Researcher: The target is an RNase H domain-containing protein from Trichinellida, possibly a single domain of it.

Target sequence: MLRQIDARVKQHDPVRGRWDVTGETGKVWVDASGIAIGVAVKIGGSIVEDATWLRSDDARHINMAELDAVIRGLNLALAWGLEDLEILTDSATVHRWVSDGVSGKARLSTEAAGEMLIRRRISTVQSLVEEYSLQVVVSLVKSAENKADILTRVPQEWL

Starting minibinder: MEIIKTFEIRKEDYEFAQKLLLELKKEQKEKEKNGEPVPDYKLVFKPPPDGKSTRPAEIFKKLN

Co-folded model of the target and the binder:
Amino acid sequence: MLRQIDARVKQHDPVRGRWDVTGETGKVWVDASGIAIGVAVKIGGSIVEDATWLRSDDARHINMAELDAVIRGLNLALAWGLEDLEILTDSATVHRWVSDGVSGKARLSTEAAGEMLIRRRISTVQSLVEEYSLQVVVSLVKSAENKADILTRVPQEWL
Amino acid sequence: MEIIKTFEIRKEDYEFAQKLLLELKKEQKEKEKNGEPVPDYKLVFKPPPDGKSTRPAEIFKKLN
């Protein structure tokens, strides 16, 4: 077991292979703004990786961008070899959707095309959790406490 | 995506990263306005090497 885990981590990223993640719970802050998606990953006491993706869309569909942030956060945590995760979001809507999705509750009844795209994103989260046997808890935090928030915005005086 | 820039940043100094995001976003908007292909950008901060107070950072660009 230890050799398989170690080989997996080293295979994905040599820098990440320096970190012993055995038994650690990863904290993954996720956020989105009109301009960017942000993810921050913490293992133990240290933020080990932050990432920002600039959005090229017209800033609409913020709930989809926040779900995309969750998916990108899960993939980043998997690249670190984490299996026990706390996802932290400041969106009550995303918190409810993802919490329901990972708990196995039946779900969003949607008839509009936009809602279909939301359901597809929730299904992607469910597939990742199931395929990799992840233990996921989703927590709602204030924007001021969301470590991914700074990754998604610029100071007002620069606009 | 391809790496187009690497640099080092202090672990608490996000102001430089925010200025980069603004400039890249302005480039995206200018290309969109001109009907040009709009590139995708990603900025990544890696863990600092042992004993260092600065983090490696990378900018990735997807050519469209």

Modeller: All structures and outcomes here are computed predictions, and none comes from a laboratory measurement.

Researcher: The first round mutates the binder with L22K/P47Q. What happens?

Modeller: Predicted binding is sharply reduced, with no reliable pose. In the parent sequence, Leu22 on the helix rests against the target's Trp158, and Pro47 in a loop nestles among the target's Val15, Trp19, Val48 and Trp80. Both surfaces are hydrophobic and probably suit polar replacements poorly, though either mutation could be responsible.

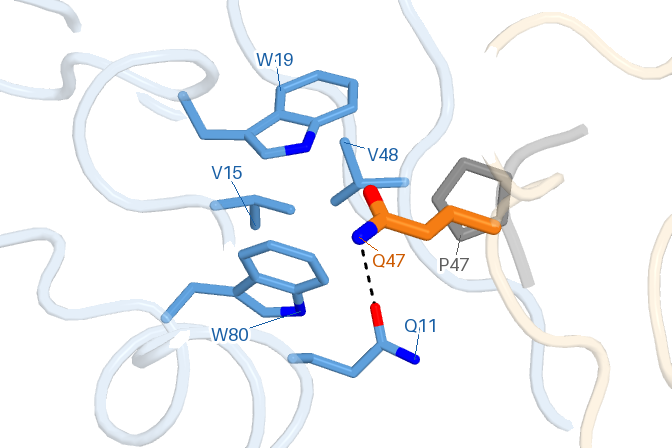
P47Q near Val15, Trp19, Val48 and Trp80, with the old side chain gray, the new one orange and target residues blue. In every panel, a dashed line is a polar contact in that particular model; a bond that most other predictions lack is treated as absent in the text.

Researcher: What about Y14L/K42E?

Modeller: It scores far below the parent sequence and cannot be placed with confidence. Helix residue Tyr14 hydrogen-bonds to the target's Asp50 and packs against its Ile150 and Leu151. Leucine keeps the greasy character but cannot make that bond. On the binder's second strand, Lys42 lies against the target's Trp53, where a shorter, negative side chain may fit less well.

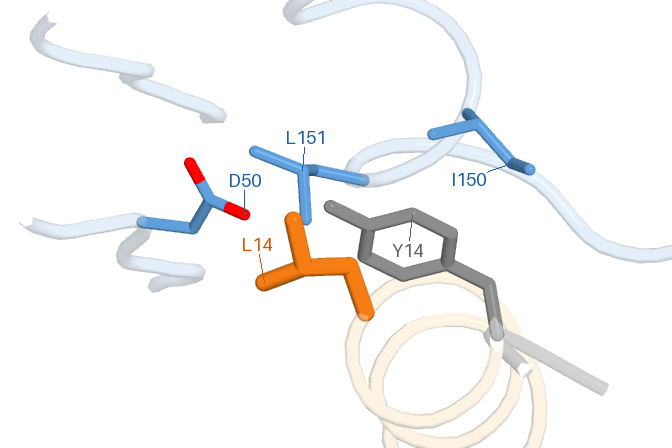
Y14L laid onto the earlier pose, with the target's Asp50, Ile150 and Leu151.

Researcher: And L21Y/K25Q, both on the helix?

Modeller: The pair is predicted to destabilize the complex severely, leaving its arrangement uncertain. Leu21 packs against the target's Thr52 and Leu54, where tyrosine may be too bulky. Lys25 touches the target's Ile35 and hydrogen-bonds to the backbone of its Arg55, which glutamine may not reach.

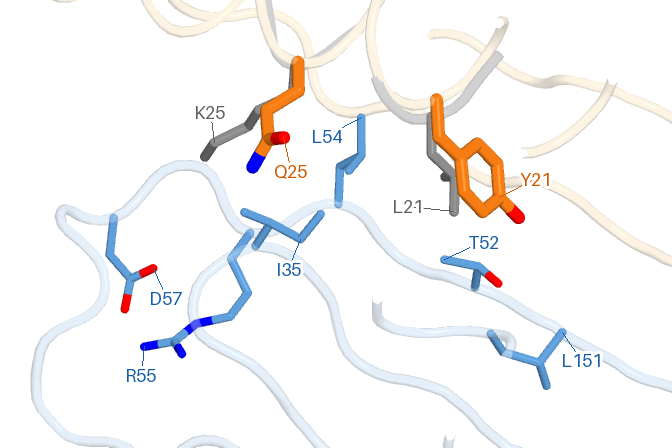
L21Y/K25Q laid onto the earlier pose, near the target's Ile35, Thr52, Leu54 and Arg55.

Researcher: How does L43I/P49N fare?

Modeller: Predicted binding is improved, and this becomes the parent sequence. Strand residue 43 keeps its backbone hydrogen bond to the target's Thr52, while loop residue 49 makes no lasting contact before or after. The contacts don't explain the gain, although isoleucine's branched side chain generally favors strands.

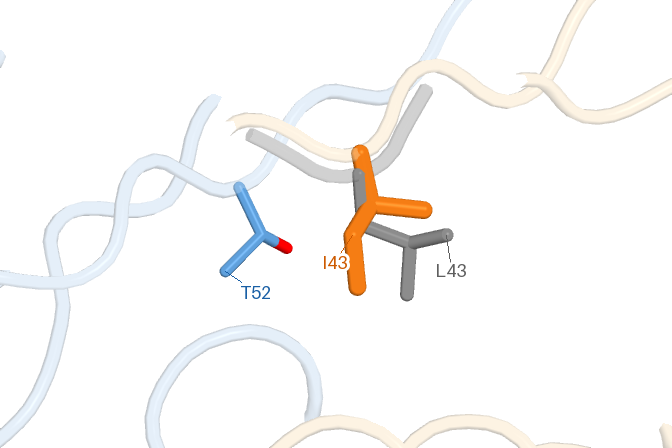
L43I beside the target's Thr52.

Researcher: What does E15V/F45D do?

Modeller: It is predicted to weaken binding greatly, and no dependable pose emerges. The binder's Glu15 lies against the target's Trp158. Its Phe45 pairs backbone to backbone with the target's Asp50 and packs on that residue and Leu151. Aspartate would remove the ring and bring two negative charges together, a plausible but unisolated cause.

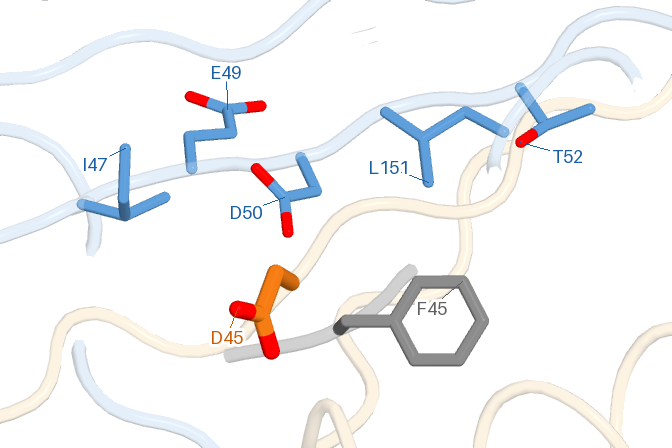
F45D near the target's Asp50 and Leu151.

Researcher: What comes of M1Y/L24H?

Modeller: This scores well below the parent sequence. The binder's first residue goes from no stable contact to grazing the target's Trp53, and helix residue 24 only brushes the target's Leu54 either way. Such small differences leave the large drop unexplained.

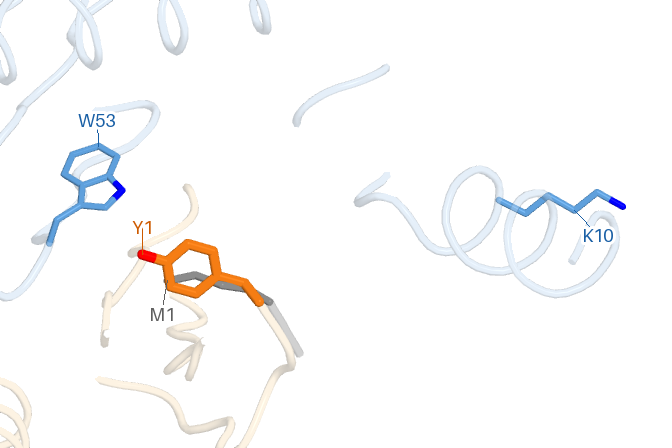
M1Y with the target's Lys10 and Trp53.

Researcher: Suppose the binder takes K46E/R55Y.

Modeller: Predicted binding is much reduced, and the binder shifts. Its Arg55, on the third strand, forms a salt bridge with the target's Asp50, which tyrosine merely skims. Loop residue 46 has only faint contacts as lysine or glutamate. Binder Lys25 also loses the target's Ile35, and Pro47 loses its Trp80. Removing positive charges near the acidic Asp50 and Asp13 may loosen this end of the interface.

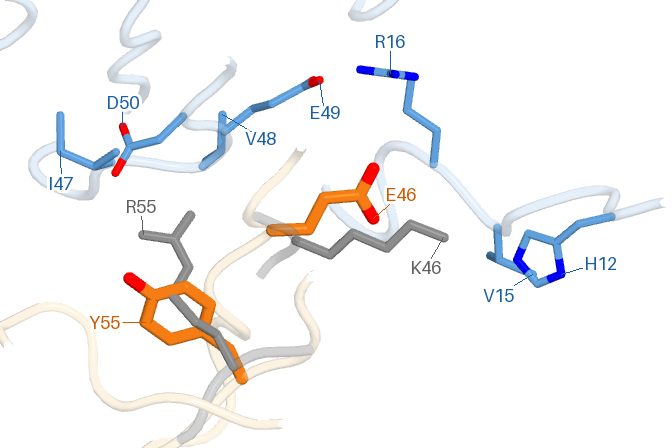
K46E/R55Y near the target's His12, Val15, Val48 and Asp50.

Researcher: What is the result for E2S/Q18L?

Modeller: It is predicted to diminish binding markedly. Helix residue Gln18 hydrogen-bonds to the backbone of the target's Arg153 and packs against its Val154 and Trp158, whereas leucine hardly reaches its Pro155. The binder moves, drawing Pro47 away from the target's Val15 and Val48. Binder residue 2 stays clear of the interface, so position 18 is the likelier cause.

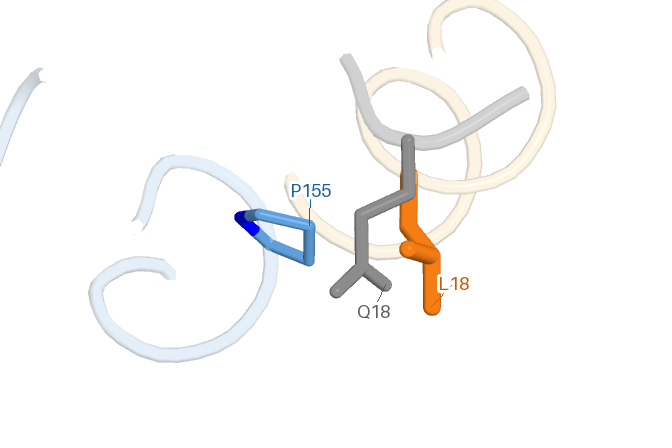
Q18L near the target's Pro155, with the old binder laid onto the new pose.

Researcher: And Q18F/N49E?

Modeller: This is predicted to strengthen binding, and both mutations carry forward. The binder's Phe18 gives up the hydrogen bond but spreads over the target's Ile150, Leu151, Val154 and Pro155. A broad ring may compensate with packing that leucine does not supply. Binder residue 49 still has no persistent contact.

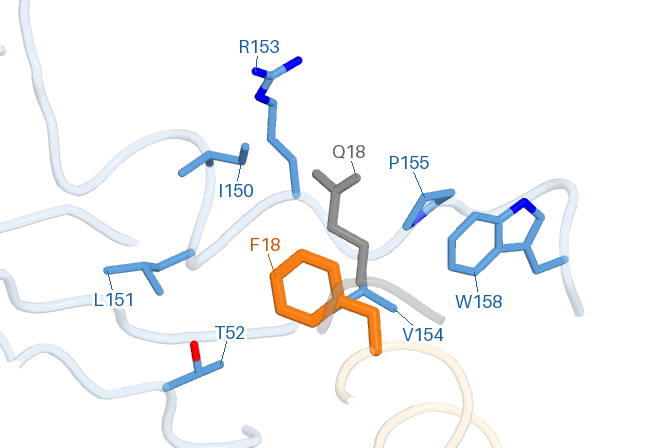
Q18F among the target's Ile150, Leu151, Val154 and Pro155.

Researcher: What happens with E15A/R55E?

Modeller: The variant scores far below the parent sequence. Binder Ala15 still touches the target's Trp158, but residue 55 trades its salt bridge to the target's Asp50 for one to Lys147. The pose changes, with Tyr14 losing its bond to Asp50 and Phe18 leaving the target's Leu151. Reversing the charge beside Asp50 plausibly displaces the binder.

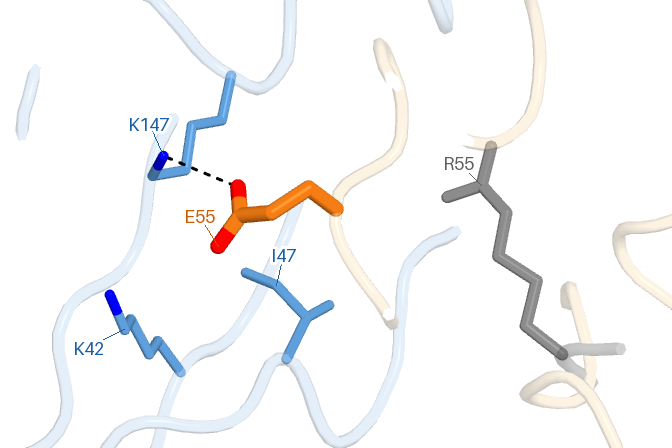
R55E near the target's Lys147, with the old binder laid onto the new pose.

Researcher: How about L24M/Y41W?

Modeller: Predicted binding is heavily reduced. Like tyrosine, the binder's Trp41 pairs with the backbone of the target's Leu54 and packs against it, and Met24 grazes that residue just as leucine does. The contacts offer no explanation.

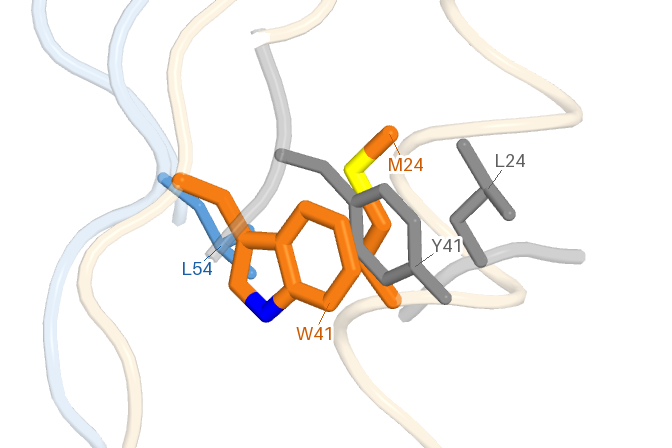
L24M/Y41W around the target's Leu54.

Researcher: Where does F18I/F45A land?

Modeller: It scores far lower, without a trustworthy pose. Both binder rings pack on the target's Leu151, with Phe18 also covering its Ile150, Val154 and Pro155. Shrinking the two together probably leaves that hydrophobic patch poorly filled.

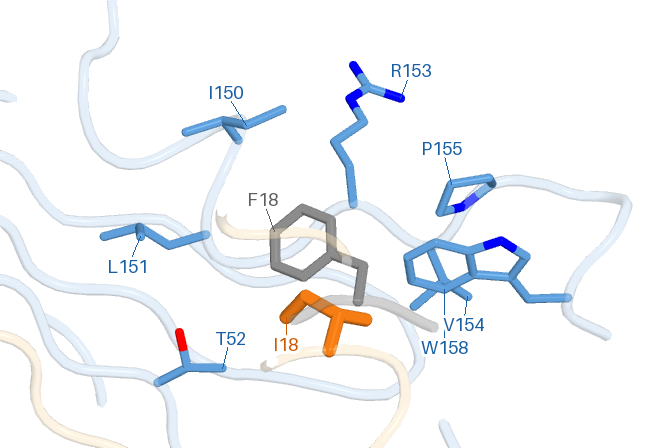
F18I near the target's Ile150, Leu151, Val154 and Pro155.

Researcher: What about L21I/V44K?

Modeller: These mutations are predicted to destabilize the complex substantially. Binder Leu21 reaches the target's Thr52, Leu54 and Val154, but isoleucine keeps only Leu54, and Lys25 slips off the target's Ile35. Strand residue 44 packs on the target's Glu49 either way, with lysine gaining no salt bridge. Leucine's particular shape may matter here.

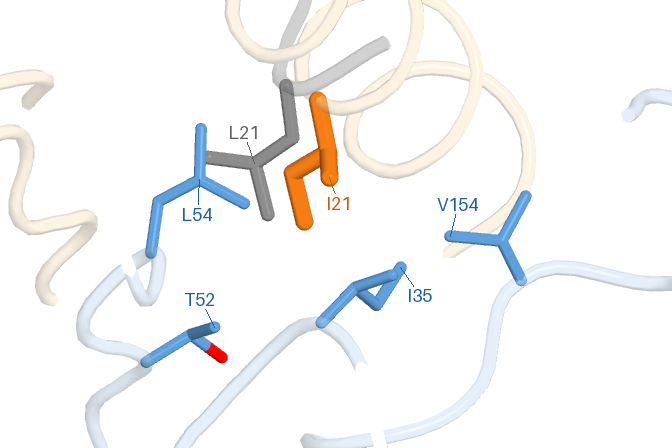
L21I with the target's Ile35, Thr52, Leu54 and Val154.

Researcher: What does A17H/F18Q do?

Modeller: It is predicted to boost binding and becomes the parent sequence. Where Ala17 on the helix has no regular contact, histidine hydrogen-bonds to the target's Thr52 and packs against it and Leu151. The restored Gln18 bonds to the target's Arg153 backbone again and touches its Pro155 and Trp158. Binder Leu21 exchanges the target's Thr52 for Ile35, Thr152 and Arg153, while Phe45 loses its packing. Histidine may cover Leu151 in place of the phenylalanines while leaving room for glutamine's bond, but the two mutations share the credit.

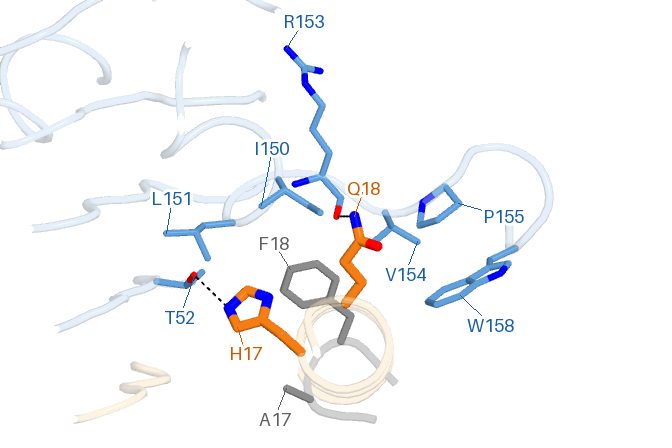
A17H/F18Q near the target's Thr52, Leu151, Arg153 and Trp158.

Researcher: And Y14N/D40I?

Modeller: Predicted binding is reduced. Binder Asn14 retains only the target's Ile150, losing Leu151 and the bond to Asp50, so it is probably too short. On the strand, Asp40 hydrogen-bonds to the target's Ser56, which isoleucine's side chain cannot do. The salt bridge from binder Lys29 to the target's Asp58 also disappears.

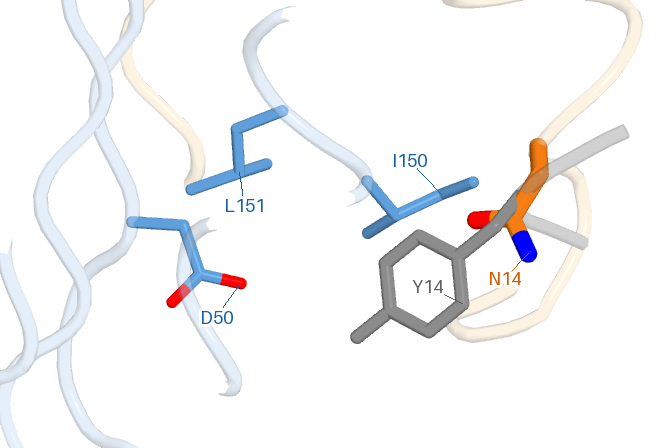
Y14N with the target's Asp50, Ile150 and Leu151.

Researcher: How does L21G/D40N compare?

Modeller: It scores far below the parent sequence, with no credible placement. Binder Leu21 now sits among the target's Ile35, Leu54, Thr152, Arg153 and Val154. Glycine would empty that site and could weaken the helix. D40N seems milder, since asparagine could still bond to the target's Ser56.

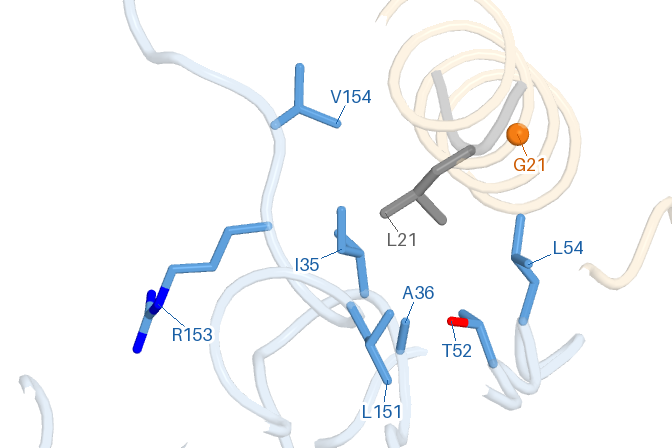
L21G laid onto the earlier pose, near the target's Ile35, Leu54, Arg153 and Val154.

Researcher: What follows from K29R/V38E?

Modeller: Predicted binding is essentially unchanged, so the parent sequence stays. Helix residue 29 moves its salt bridge from the target's Asp58 to Asp57, and loop residue 38 goes from brushing the target's Ser56 to hydrogen-bonding with it. Binder Lys25 also pairs with Asp57, but Glu32 comes near that same negative charge. These changes may offset one another.

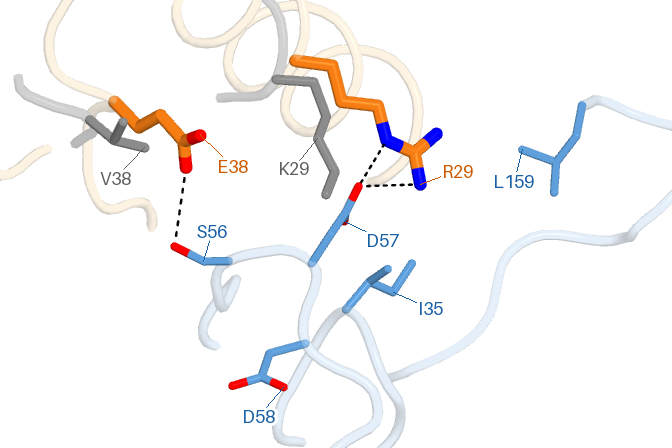
K29R/V38E near the target's Ser56, Asp57 and Asp58.

Researcher: And H17Y/V38Y?

Modeller: The pair is predicted to weaken binding. Binder Tyr17 keeps the bond to the target's Thr52 and adds one to the Leu151 backbone, while Tyr38 packs on the target's Ser56. However, binder Tyr14 loses both Asp50 and Leu151 on the target, suggesting that the larger ring at 17 crowds it out.

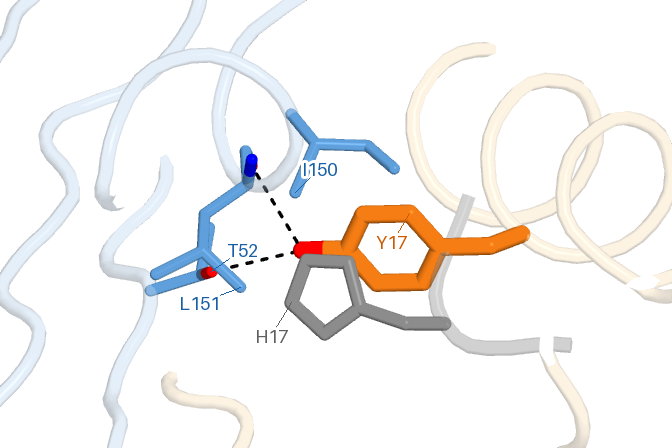
H17Y with the target's Thr52, Ile150 and Leu151.

Researcher: Which design is best overall?

Modeller: The one reached with A17H/F18Q, which differs from the start by A17H/L43I/P49E. It scores far above the starting design, with a confidently predicted interface.

Final sequence: MEIIKTFEIRKEDYEFHQKLLLELKKEQKEKEKNGEPVPDYKIVFKPPEDGKSTRPAEIFKKLN

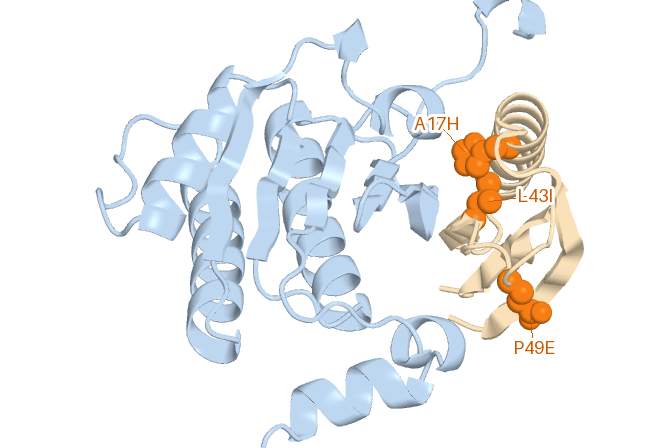
The final complex, with the target pale blue, the binder pale orange and side chains that differ from the start as orange spheres.

Researcher: What does this target want from a binder?

Modeller: The predictions favor a helix and a strand working together, though paired mutations make each position's role an inference. On the binder's helix, they favor Tyr14 reaching the target's Asp50, a compact hydrogen-bonding ring such as His17 at its Thr52, and leucines at 21 and 22 against its Leu54, Val154 and Trp158. Position 18 suits glutamine alongside His17, or phenylalanine alongside Ala17. Lys25 and Lys29 face the target's acidic loop around Asp58.

On the binder's strand, Tyr41, Ile43 and Phe45 pair with the backbone of the target's Leu54, Thr52 and Asp50. Beyond it, the predictions favor binder Pro47 in the hydrophobic patch around Trp19 and Trp80, and binder Arg55 opposite Asp50. They disfavor negative charge near Asp50, polar groups on the hydrophobic patches, leucine or isoleucine at 18, reshaping Leu21, and extra bulk that displaces Tyr14.